The binder covers a largely helical surface of the co-chaperone DjlA N-terminal domain-containing protein from Desulfovibrio. Leucine, methionine and phenylalanine side chains lie there among charged residues, bordered by loops that carry several acidic groups.

Target sequence: MFSENFNPKQQAVFLGLLDRLIMADGVITVHEDVKMREFQAAFPDVIAEDIPDDILRTVFTARRDKVAVLLELLSVALAERSLNKDDEQFLEKLCIMLGLSQRDLGWMQSWVENMIFLIKQANKFMED

Starting binder, a 122-residue nanobody: DVQLVESGGGSVQAGGSLRLSCAASGRTSKLKKMAWFRQAPGKEREFVVAILLKTGYTSYADSVKGRFTISVDNAKDTVYLQMNSLKPEDTAVYYCAAPTQLLRFYGNPDYWGLGTQVTVSS

Structure prediction before any mutation:
Amino acid sequence: MFSENFNPKQQAVFLGLLDRLIMADGVITVHEDVKMREFQAAFPDVIAEDIPDDILRTVFTARRDKVAVLLELLSVALAERSLNKDDEQFLEKLCIMLGLSQRDLGWMQSWVENMIFLIKQANKFMED
Amino acid sequence: DVQLVESGGGSVQAGGSLRLSCAASGRTSKLKKMAWFRQAPGKEREFVVAILLKTGYTSYADSVKGRFTISVDNAKDTVYLQMNSLKPEDTAVYYCAAPTQLLRFYGNPDYWGLGTQVTVSS
């Protein structure tokens, strides 16, 4: 997990960002439910926390933590489909709030798409 | 305990508008988000919109985007749903819901209202 070194505050705020992402269509896909359960298992007893956008950068200060947030959320958003417009807008705004470039977001998105493709390819080999 | 009471439902012609209210009472300080769901006859209850009470962050179902607007009056512990450009497929019982935690399953919040009927005729 890209988020494995988050401190408890970062974990709580990350789970709040995950709630915003999943909240976008109000229906949890099978993949989103699996990912949500994985994060809840990885962060036991952590309560999701919603914080104002203007203080988000005080929680995720290092570039590695900012990138970890976006990679984790992209992995959820891209798992079953291409990025829908609502998720795209959310991630673009989050990238701005964290002080990362839109070029960085584009590269992270491409990287996650490639990772998912390779995993699906490997799973296909194992079906036989 | 929290109690949620919806009001503002009624009948309207297609293209019309209605404004729903959801008044929360009791131990409302523990509420984290408020949501509207709706249930048409013979269908499962479906998500309409939610708002995070601390930040005002909102999310809408695709079927209502651009037509419905959620707002909150924290002084009155009341959430409003402005419904514009109503269509016959918007006909349903509308329920207010309030989970006490984020990342709750959207179809199973802690508190529900009793619902208010919205009917949109052709």
């Amino acid at each position: 997990m890209f988020s494995e070194n988050f401190n408890p505050k970062q974990q709580a705020v990350f789970l709040g960002l995950l709630d915003r992402l999943i909240m976008a269509d109000g229906v949890i896909t099978v993949h989103e439910d699996v990912k949500m359960r994985e994060f809840q298992a990885a962060f036991p007893d952590v309560i999701a926390e919603d914080i104002p956008d203007d203080i988000l950068r005080t929680v995720f200060t290092a570039r590695r933590d900012k990138v970890a947030v976006l990679l984790e959320l992209l992995s959820v958003a891209l798992a079953e489909r291409s990025l829908n417009k609502d998720d795209e807008q959310f991630l673009e705004k989050l990238c701005i709030m964290l002080g990362l470039s839109q070029r960085d977001l584009g590269w992270m998105q491409s990287w996650v798409e490639n990772m998912i493709f390779l995993i699906k390819q490997a799973n296909k080999f194992m079906e036989d | 305990d929290v109690q949620l009471v919806e009001s503002g439902g009624g009948s309207v012609q297609a293209g019309g508008s209605l404004r729903l209210s959801c008044a929360a009472s009791g131990r409302t300080s523990k509420l984290k988000k408020m949501a509207w769901f709706r249930q048409a006859p013979g269908k499962e209850r479906e998500f309409v919109v939610a708002i995070l009470l601390k930040t005002g962050y909102t999310s809408y179902a695709d079927s209502v985007k651009g037509r419905f607007t959620i707002s909150v009056d924290n002084a009155k512990d009341t959430v409003y749903l402005q419904m514009n450009s109503l269509k016959p497929e918007d006909t349903a019982v509308y329920y207010c819901a309030a989970p006490t935690q984020l990342l709750r399953f959207y179809g199973n919040p802690d508190y529900w209202g009793l619902g208010t009927q919205v009917t949109v005729s052709s």

Nothing is measured in a laboratory: structures and outcomes are both computed predictions. Numbering is sequential along each chain and follows no antibody scheme. Each trial makes replacements in the best binder so far, called the reference, within its three binding loops (CDR1 to CDR3).

## Trial 1

Against the target, the variant with p.Lys33Arg, p.Ile51Leu and p.Lys54Arg is predicted to perform worse than the reference. In CDR1, Arg33 keeps the lysine's salt bridge to target Asp19 and adds contact with target Met23. In CDR2, Leu51 only grazes that methionine, while Arg54 gains a hydrogen bond to the backbone of target Asp50. These contacts do not explain the decline, and the starting design remains the reference.

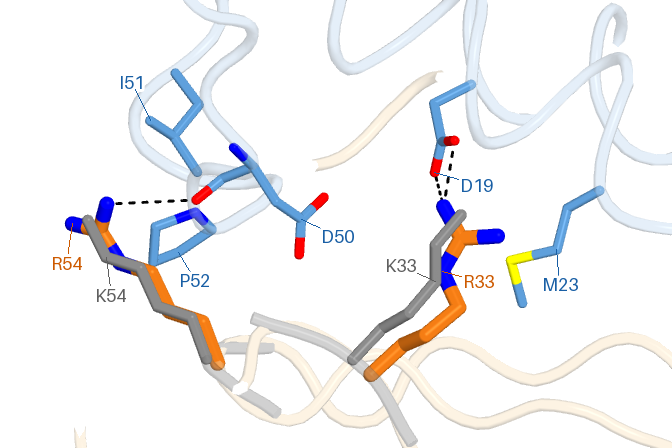
Replacements p.Lys33Arg and p.Lys54Arg near target Asp19, Met23 and Asp50, with old side chains gray, new ones orange and target residues blue. Dashes in these pictures mark polar contacts in a single prediction; the text goes by what most predictions agree on, which may be fewer bonds.

## Trial 2

After p.Leu52Met and p.Tyr57Asn, the binder is expected to bind far more loosely. Both original CDR2 residues rest against target Arg20 and Met23, with the leucine also reaching target Asp50 and the tyrosine target Phe90. The variant cannot be placed reliably and is dropped. Exchanging a broad ring for a short amide, alongside a more flexible residue 52, may undo this packing.

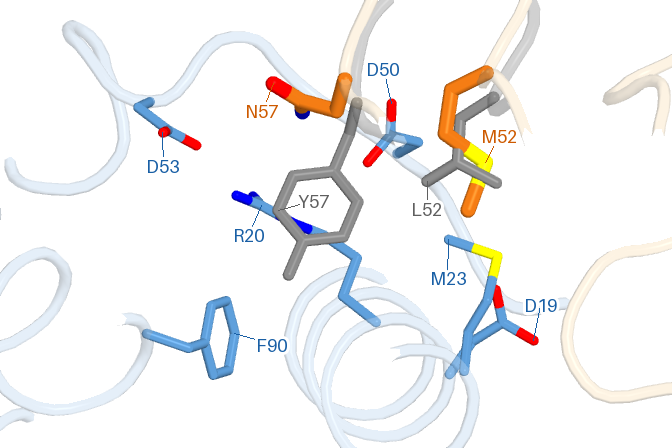
Replacements p.Leu52Met and p.Tyr57Asn beside target Arg20, Met23 and Phe90.

## Trial 3

When p.Lys33Arg, p.Thr55Ser and p.Tyr57Phe are introduced, the modelled complex is tighter. Arg33 retains the salt bridge to target Asp19 and touches target Met23. In CDR2, Ser55 gives up threonine's packing against target Asp50, Ile51 and Pro52, but keeps the hydrogen bonds to target Arg20 and Asp50 and adds a backbone bond to the latter. Phe57 stays against target Arg20 and Phe90, although binder positions 50, 52, 57 and 59 all lose packing with target Met23.

The smaller serine may let the loop settle into better hydrogen bonding, but no replacement is tested alone. All three enter the reference.

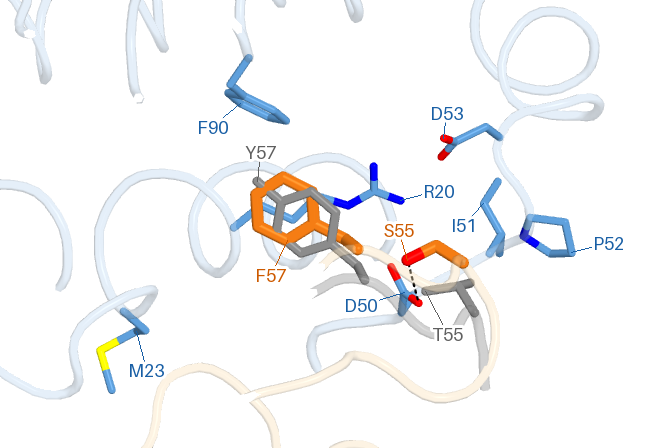
Replacements p.Thr55Ser and p.Tyr57Phe beside target Arg20, Asp50 and Phe90.

## Trial 4

If p.Ser59Asp and p.Leu103Met go ahead, the reference is predicted to remain much the better binder. Ser59 in CDR2 bonds to the backbone of target Ala24, and Leu103 in CDR3 sits among target Leu15, Leu18, Ile22, Met36 and Ala48. No dependable arrangement emerges for the variant. Aspartate cannot donate serine's hydrogen bond, and unbranched methionine may fit the nonpolar pocket less well.

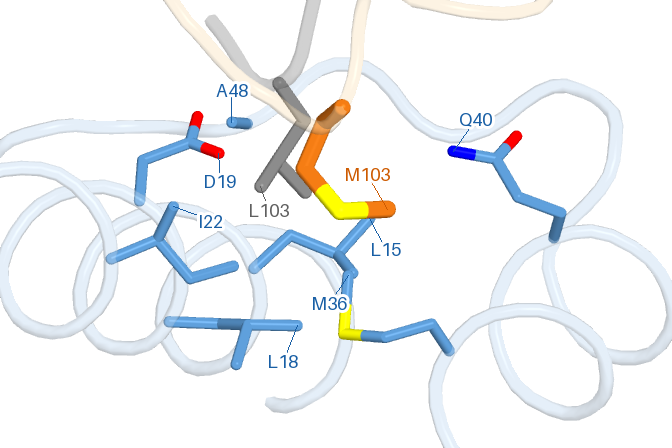
Replacement p.Leu103Met among target Leu15, Leu18, Ile22 and Met36.

## Trial 5

With p.Ser55Phe, p.Arg104Gln and p.Phe105Tyr, the predicted association deteriorates sharply. The variant's position is uncertain, and it is discarded. In the reference, CDR3 residues Arg104 and Phe105 have little or no target contact. Suspicion therefore falls on position 55, where a bulky ring replaces the hydroxyl that bonds to target Arg20 and Asp50.

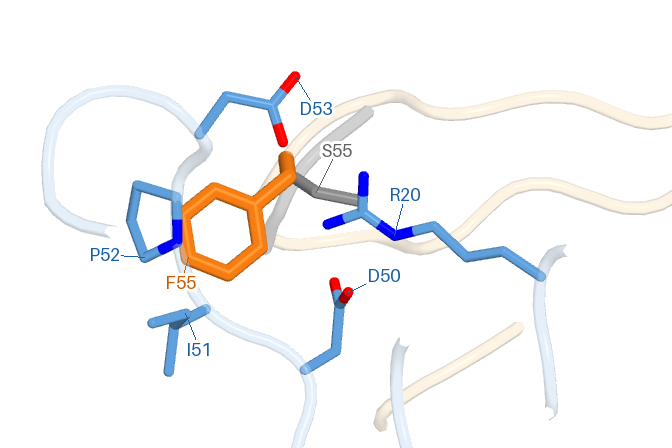
Replacement p.Ser55Phe, overlaid on the reference pose, near target Arg20 and Asp50.

## Trial 6

The variant with p.Leu102Trp and p.Leu103Asn is predicted to perform far worse against the target than the reference, which is retained. Leu102 in CDR3 lies across target Asp19 and the target loop from Ala48 to Asp50, while Leu103 occupies the pocket. No convincing complex forms in the model. Tryptophan may crowd the loop, and polar asparagine is probably a poor match for the pocket.

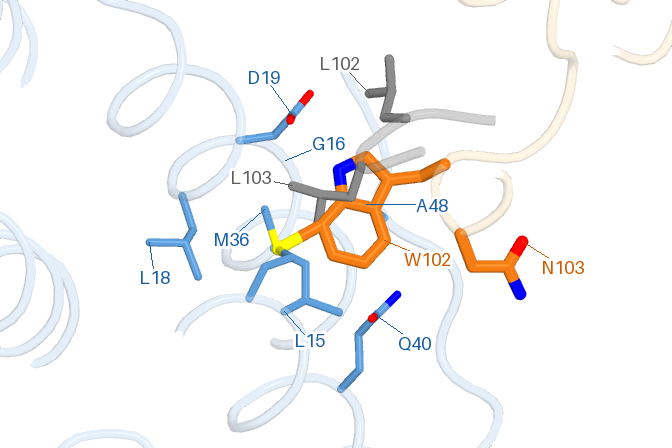
Replacements p.Leu102Trp and p.Leu103Asn near target Leu15, Asp19 and Ala48.

## Trial 7

After p.Arg33Leu, p.Ser55Gln, p.Ser59Val and p.Leu103Lys, binding is expected to be much looser. The set removes the charge paired with target Asp19 and two hydrogen-bonding hydroxyls, and it offers the nonpolar pocket a charged lysine. Any of these could contribute, but the new contacts cannot be established. The reference stands.

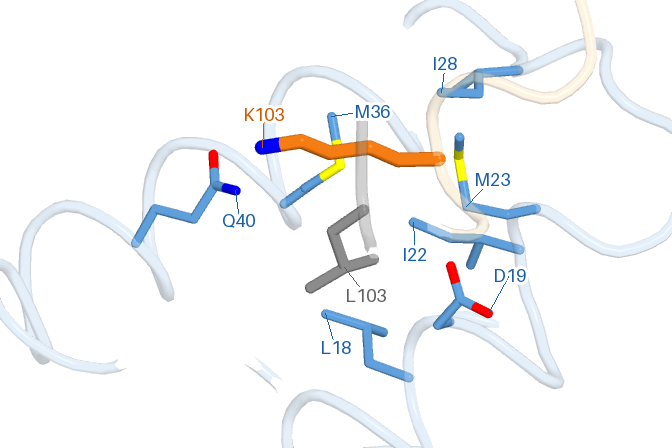
Replacement p.Leu103Lys, overlaid on the reference pose, near target Leu18, Ile22 and Met36.

## Trial 8

When p.Phe57Met, p.Leu102Arg, p.Leu103Tyr and p.Phe105Leu are introduced, the computed complex is far weaker. The binder loses the ring that meets target Arg20 and Phe90, and two packed CDR3 leucines become larger and more polar. These changes plausibly matter more than the one at position 105, which had no stable contact. The variant finds no reliable orientation and is set aside.

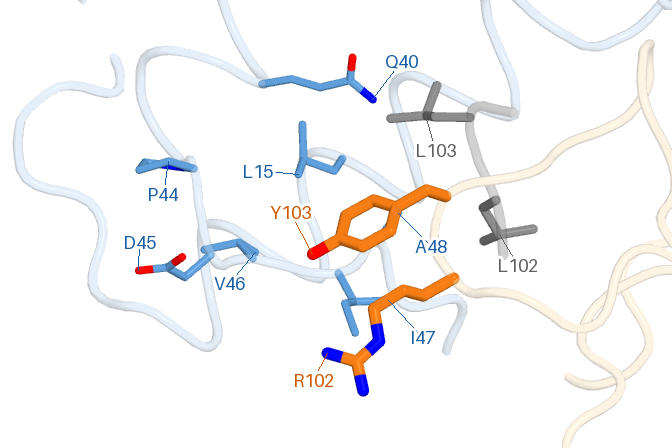
Replacements p.Leu103Tyr and p.Leu102Arg, overlaid on the reference pose, near target Leu15, Gln40 and Ala48.

## Trial 9

If p.Phe105Ser and p.Pro109Met go ahead, the reference is predicted to be outperformed. Neither original CDR3 residue touches the target consistently. Afterwards, Ser105 only brushes target Ile28, and Met109 still has no lasting contact. Direct contacts do not account for the gain, although removing a ring and a rigid proline may let the loop sit more favorably. Both replacements are carried forward.

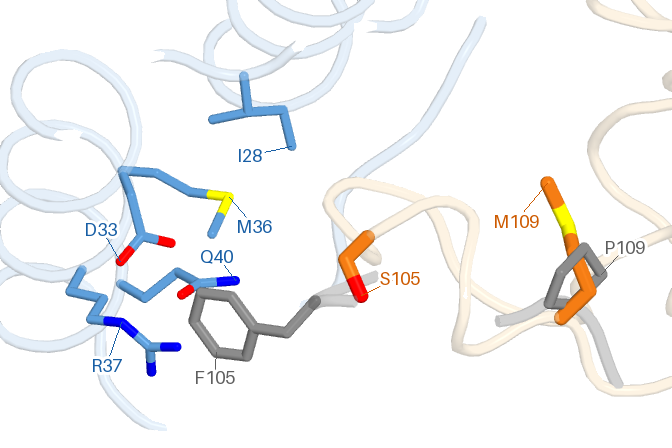
Replacements p.Phe105Ser and p.Pro109Met with target Ile28, Met36 and Gln40.

## Trial 10

With p.Arg33Lys and p.Ser55Thr, the modelled association seems to deteriorate. Both restore starting residues. Lys33 still pairs with target Asp19. Thr55 regains packing along the target loop but loses the bond to target Arg20 and the backbone bond to target Asp50, while Leu103 loses contact with target Ala48. Hydrogen bonding may be worth more at position 55 than an extra methyl group, though the two reversions are not separated. The reference keeps Arg33 and Ser55.

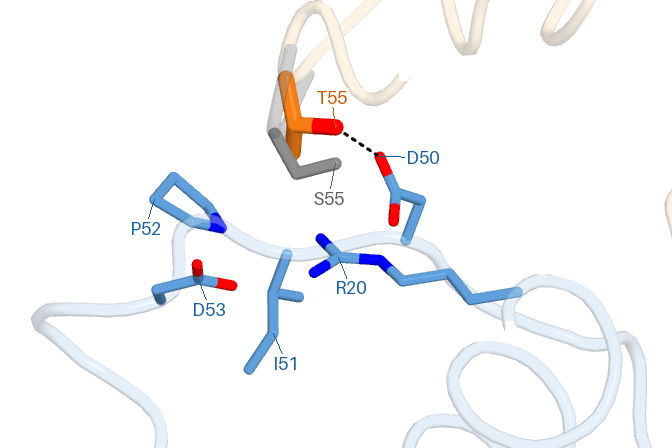
Replacement p.Ser55Thr beside target Arg20, Asp50, Ile51 and Pro52.

## Trial 11

Against the target, the variant with p.Phe57Trp, p.Ser59Phe, p.Leu102Gly and p.Tyr106Asp is predicted to fall far below the reference. It has no trustworthy placement and is rejected. Two larger rings may crowd CDR2, and glycine removes the side chain lying on target Asp19 and Ala48. In CDR3, a short charged aspartate is also unlikely to reproduce tyrosine's coverage of target Met23 and Gly26.

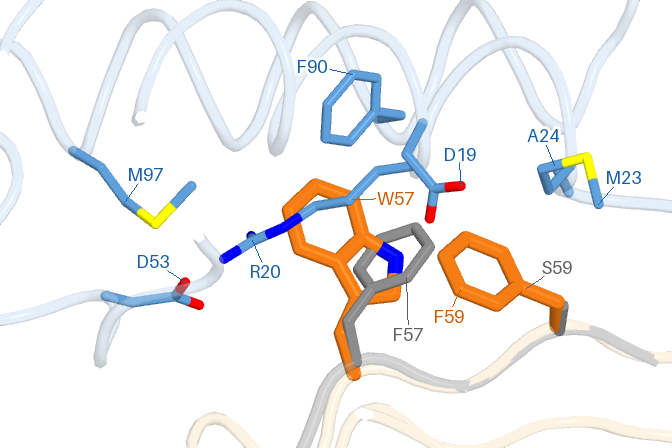
Replacements p.Phe57Trp and p.Ser59Phe, overlaid on the reference pose, near target Arg20, Ala24 and Phe90.

## Trial 12

After p.Lys30Ile, p.Pro99Gln, p.Tyr106Leu and p.Asn108Asp, the binder is expected to bind tighter. Leu106 covers target Met23 and Gly26 without tyrosine's hydrogen bond to the methionine backbone, which suggests that nonpolar contact suffices here. Binder positions 30, 99 and 108 have no persistent target contact before or after. Meanwhile, the unchanged Lys32 in CDR1 gains a hydrogen bond to the backbone of target Ala48, perhaps through an adjustment of the loops. All four replacements join the reference, with their individual contributions unresolved.

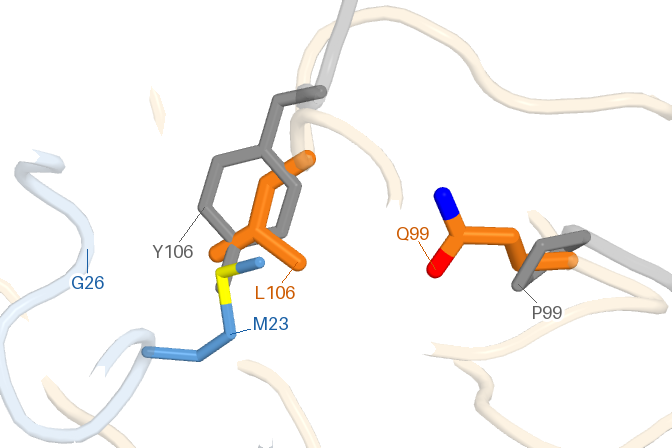
Replacements p.Tyr106Leu and p.Pro99Gln with target Met23 and Gly26.

## Trial 13

When p.Ser55Val and p.Ser59Arg are introduced, the predicted complex is much weaker. Arg59 trades a hydrogen bond to the backbone of target Met23 for one to that of target Arg20, and forms salt bridges with target Asp86 and Asp87. Val55 touches the target loop but makes none of serine's hydrogen bonds, and Lys32 loses its bond to target Ala48. The new charge pairs apparently fail to compensate, and the reference is unchanged.

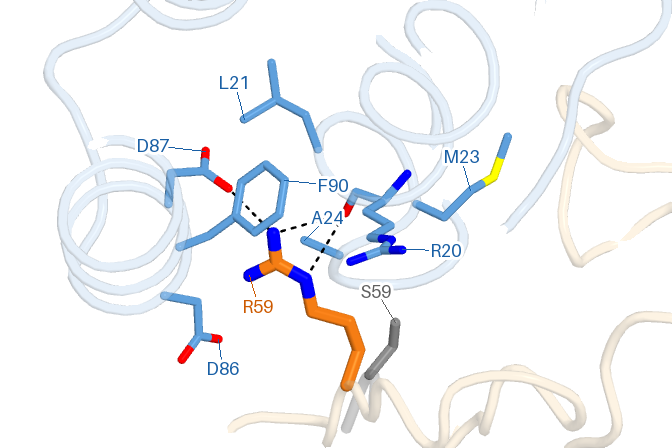
Replacement p.Ser59Arg near target Arg20, Asp86 and Asp87.

## Trial 14

If p.Lys32Leu, p.Leu52Tyr, p.Leu103Phe and p.Leu106Ala go ahead, the reference is expected to remain the better binder by a wide margin. Tyr52 adds a hydrogen bond to target Asp19, and Phe103 stays in the pocket, reaching target Phe39 instead of Ala48. However, Ala106 no longer covers target Met23, and binder positions 32, 55 and 59 lose their bonds to target Ala48, Arg20 and Met23, respectively. The larger rings may be accommodated at the expense of surrounding contacts.

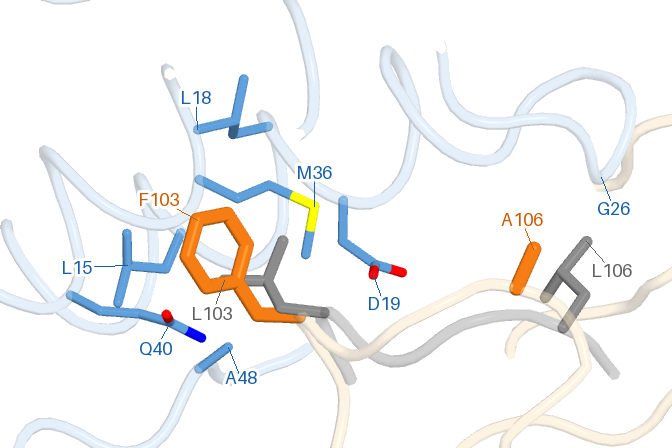
Replacements p.Leu103Phe and p.Leu106Ala near target Leu18, Gly26 and Met36.

## Trial 15

With p.Lys32Leu and p.Ser55Pro, the computed association deteriorates greatly. Leu32 lacks the amino group to bond with the backbone of target Ala48. Pro55, having neither a hydroxyl nor a backbone amide hydrogen, merely rests against target Asp50. Lost hydrogen bonds at both positions are the likely cause, and neither replacement is kept.

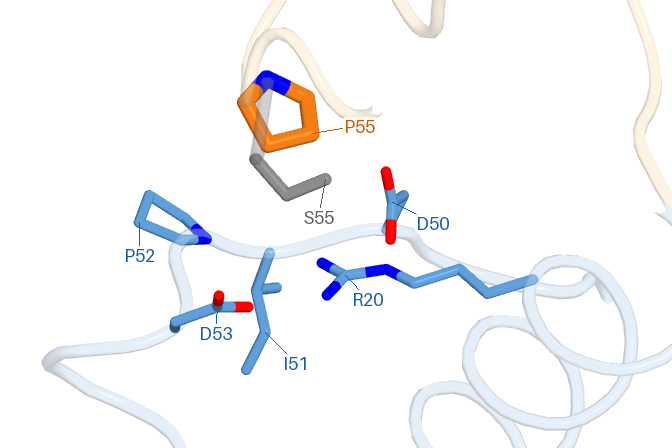
Replacement p.Ser55Pro beside target Arg20 and Asp50.

## Trial 16

The variant with p.Leu102Arg and p.Leu103Pro is predicted to perform far worse than the reference. Besides filling the pocket, Leu103 bonds through its backbone to target Asp19, and proline probably compromises both roles. Arg102 also puts a charge where leucine met target Ala48. The variant's binding geometry is unresolved, and it goes no further.

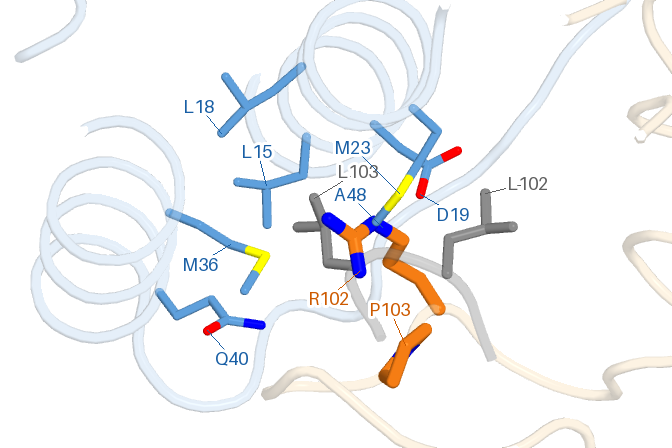
Replacements p.Leu103Pro and p.Leu102Arg, overlaid on the reference pose, near target Leu15, Asp19 and Ala48.

## Trial 17

After p.Lys32Val, p.Arg33Met, p.Ser55Trp and p.Ser59Val, the binder is predicted to bind much more loosely. It adopts a different orientation in which none of the four new residues holds a target contact. The originals supplied the salt bridge to target Asp19 and hydrogen bonds to target Ala48, Arg20, Asp50 and Met23, so this polar network probably helps position the binder. The reference is retained.

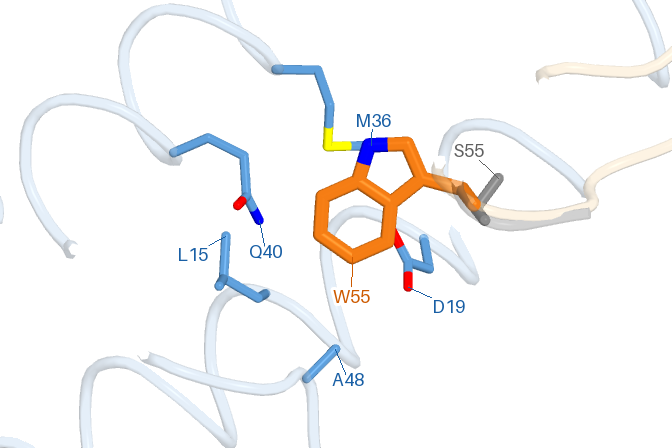
Replacement p.Ser55Trp, with the old binder overlaid on the new pose, and target Leu15, Asp19 and Met36.

## Trial 18

When p.Lys54Gly, p.Ser59Thr, p.Leu103Phe and p.Leu106Arg are introduced, the modelled complex is far weaker. Gly54, Phe103 and Arg106 add hydrogen bonds to target Asp50, Gln40 and Gly26, respectively. In exchange, Thr59 and Lys32 lack the earlier bonds to the target backbone, and Phe47 and Leu102 lose packing with target Gly26 and Asp19. As in trial 14, bulkier residues may disturb the wider fit. The set is not adopted.

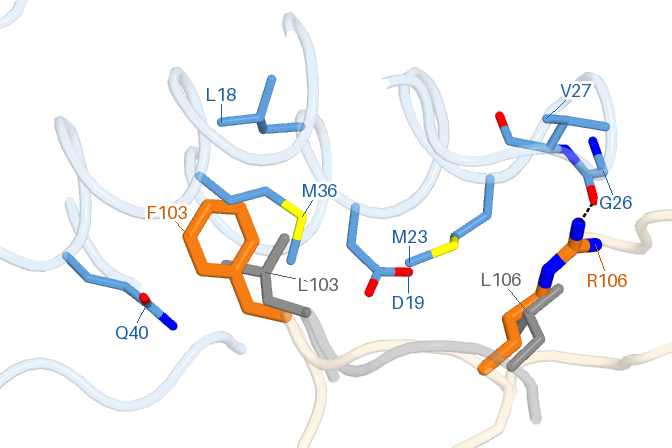
Replacements p.Leu103Phe and p.Leu106Arg near target Asp19, Gly26 and Gln40.

## Final design and target preferences

The best design is the reference from trial 12, which also carries the replacements of trials 3 and 9. It is predicted to bind far better than the start, with a confidently modelled interface.

Final sequence: DVQLVESGGGSVQAGGSLRLSCAASGRTSILKRMAWFRQAPGKEREFVVAILLKSGFTSYADSVKGRFTISVDNAKDTVYLQMNSLKPEDTAVYYCAAQTQLLRSLGDMDYWGLGTQVTVSS

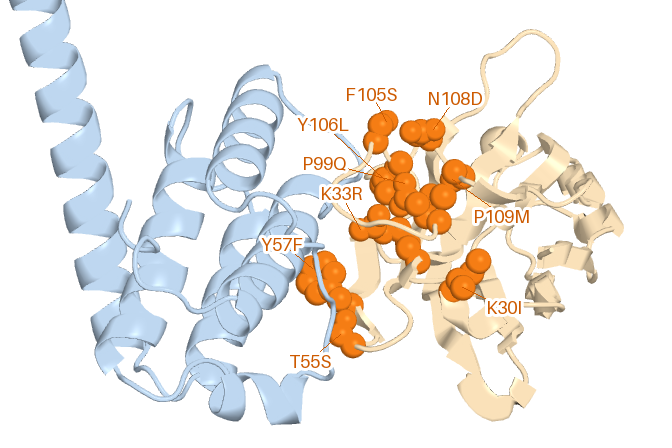
The final complex, with the target pale blue, the binder pale orange and side chains that differ from the start as orange spheres.

The predictions favor medium-sized nonpolar side chains at the CDR3 contacts. Leu103 fills the pocket of target Leu15, Leu18 and Met36 and bonds through its backbone to target Asp19. Leu102 covers target Asp19 and Ala48, and Leu106 covers target Met23 and Gly26. In CDR2, Leu52 and aromatic Phe57 lie against target Arg20.

Around this packing, the predictions favor Arg33 opposite target Asp19, Lys32 as a donor to the target backbone, and small hydroxyl-bearing serines at binder positions 55 and 59. Framework Phe47 against target Gly26 and Lys65 paired with target Asp86 also take part, but are untested.

The predictions argue against replacing Leu103, removing the polar partners or enlarging either serine, even when new contacts appear. Because every trial combines replacements, these preferences remain inferences about individual positions.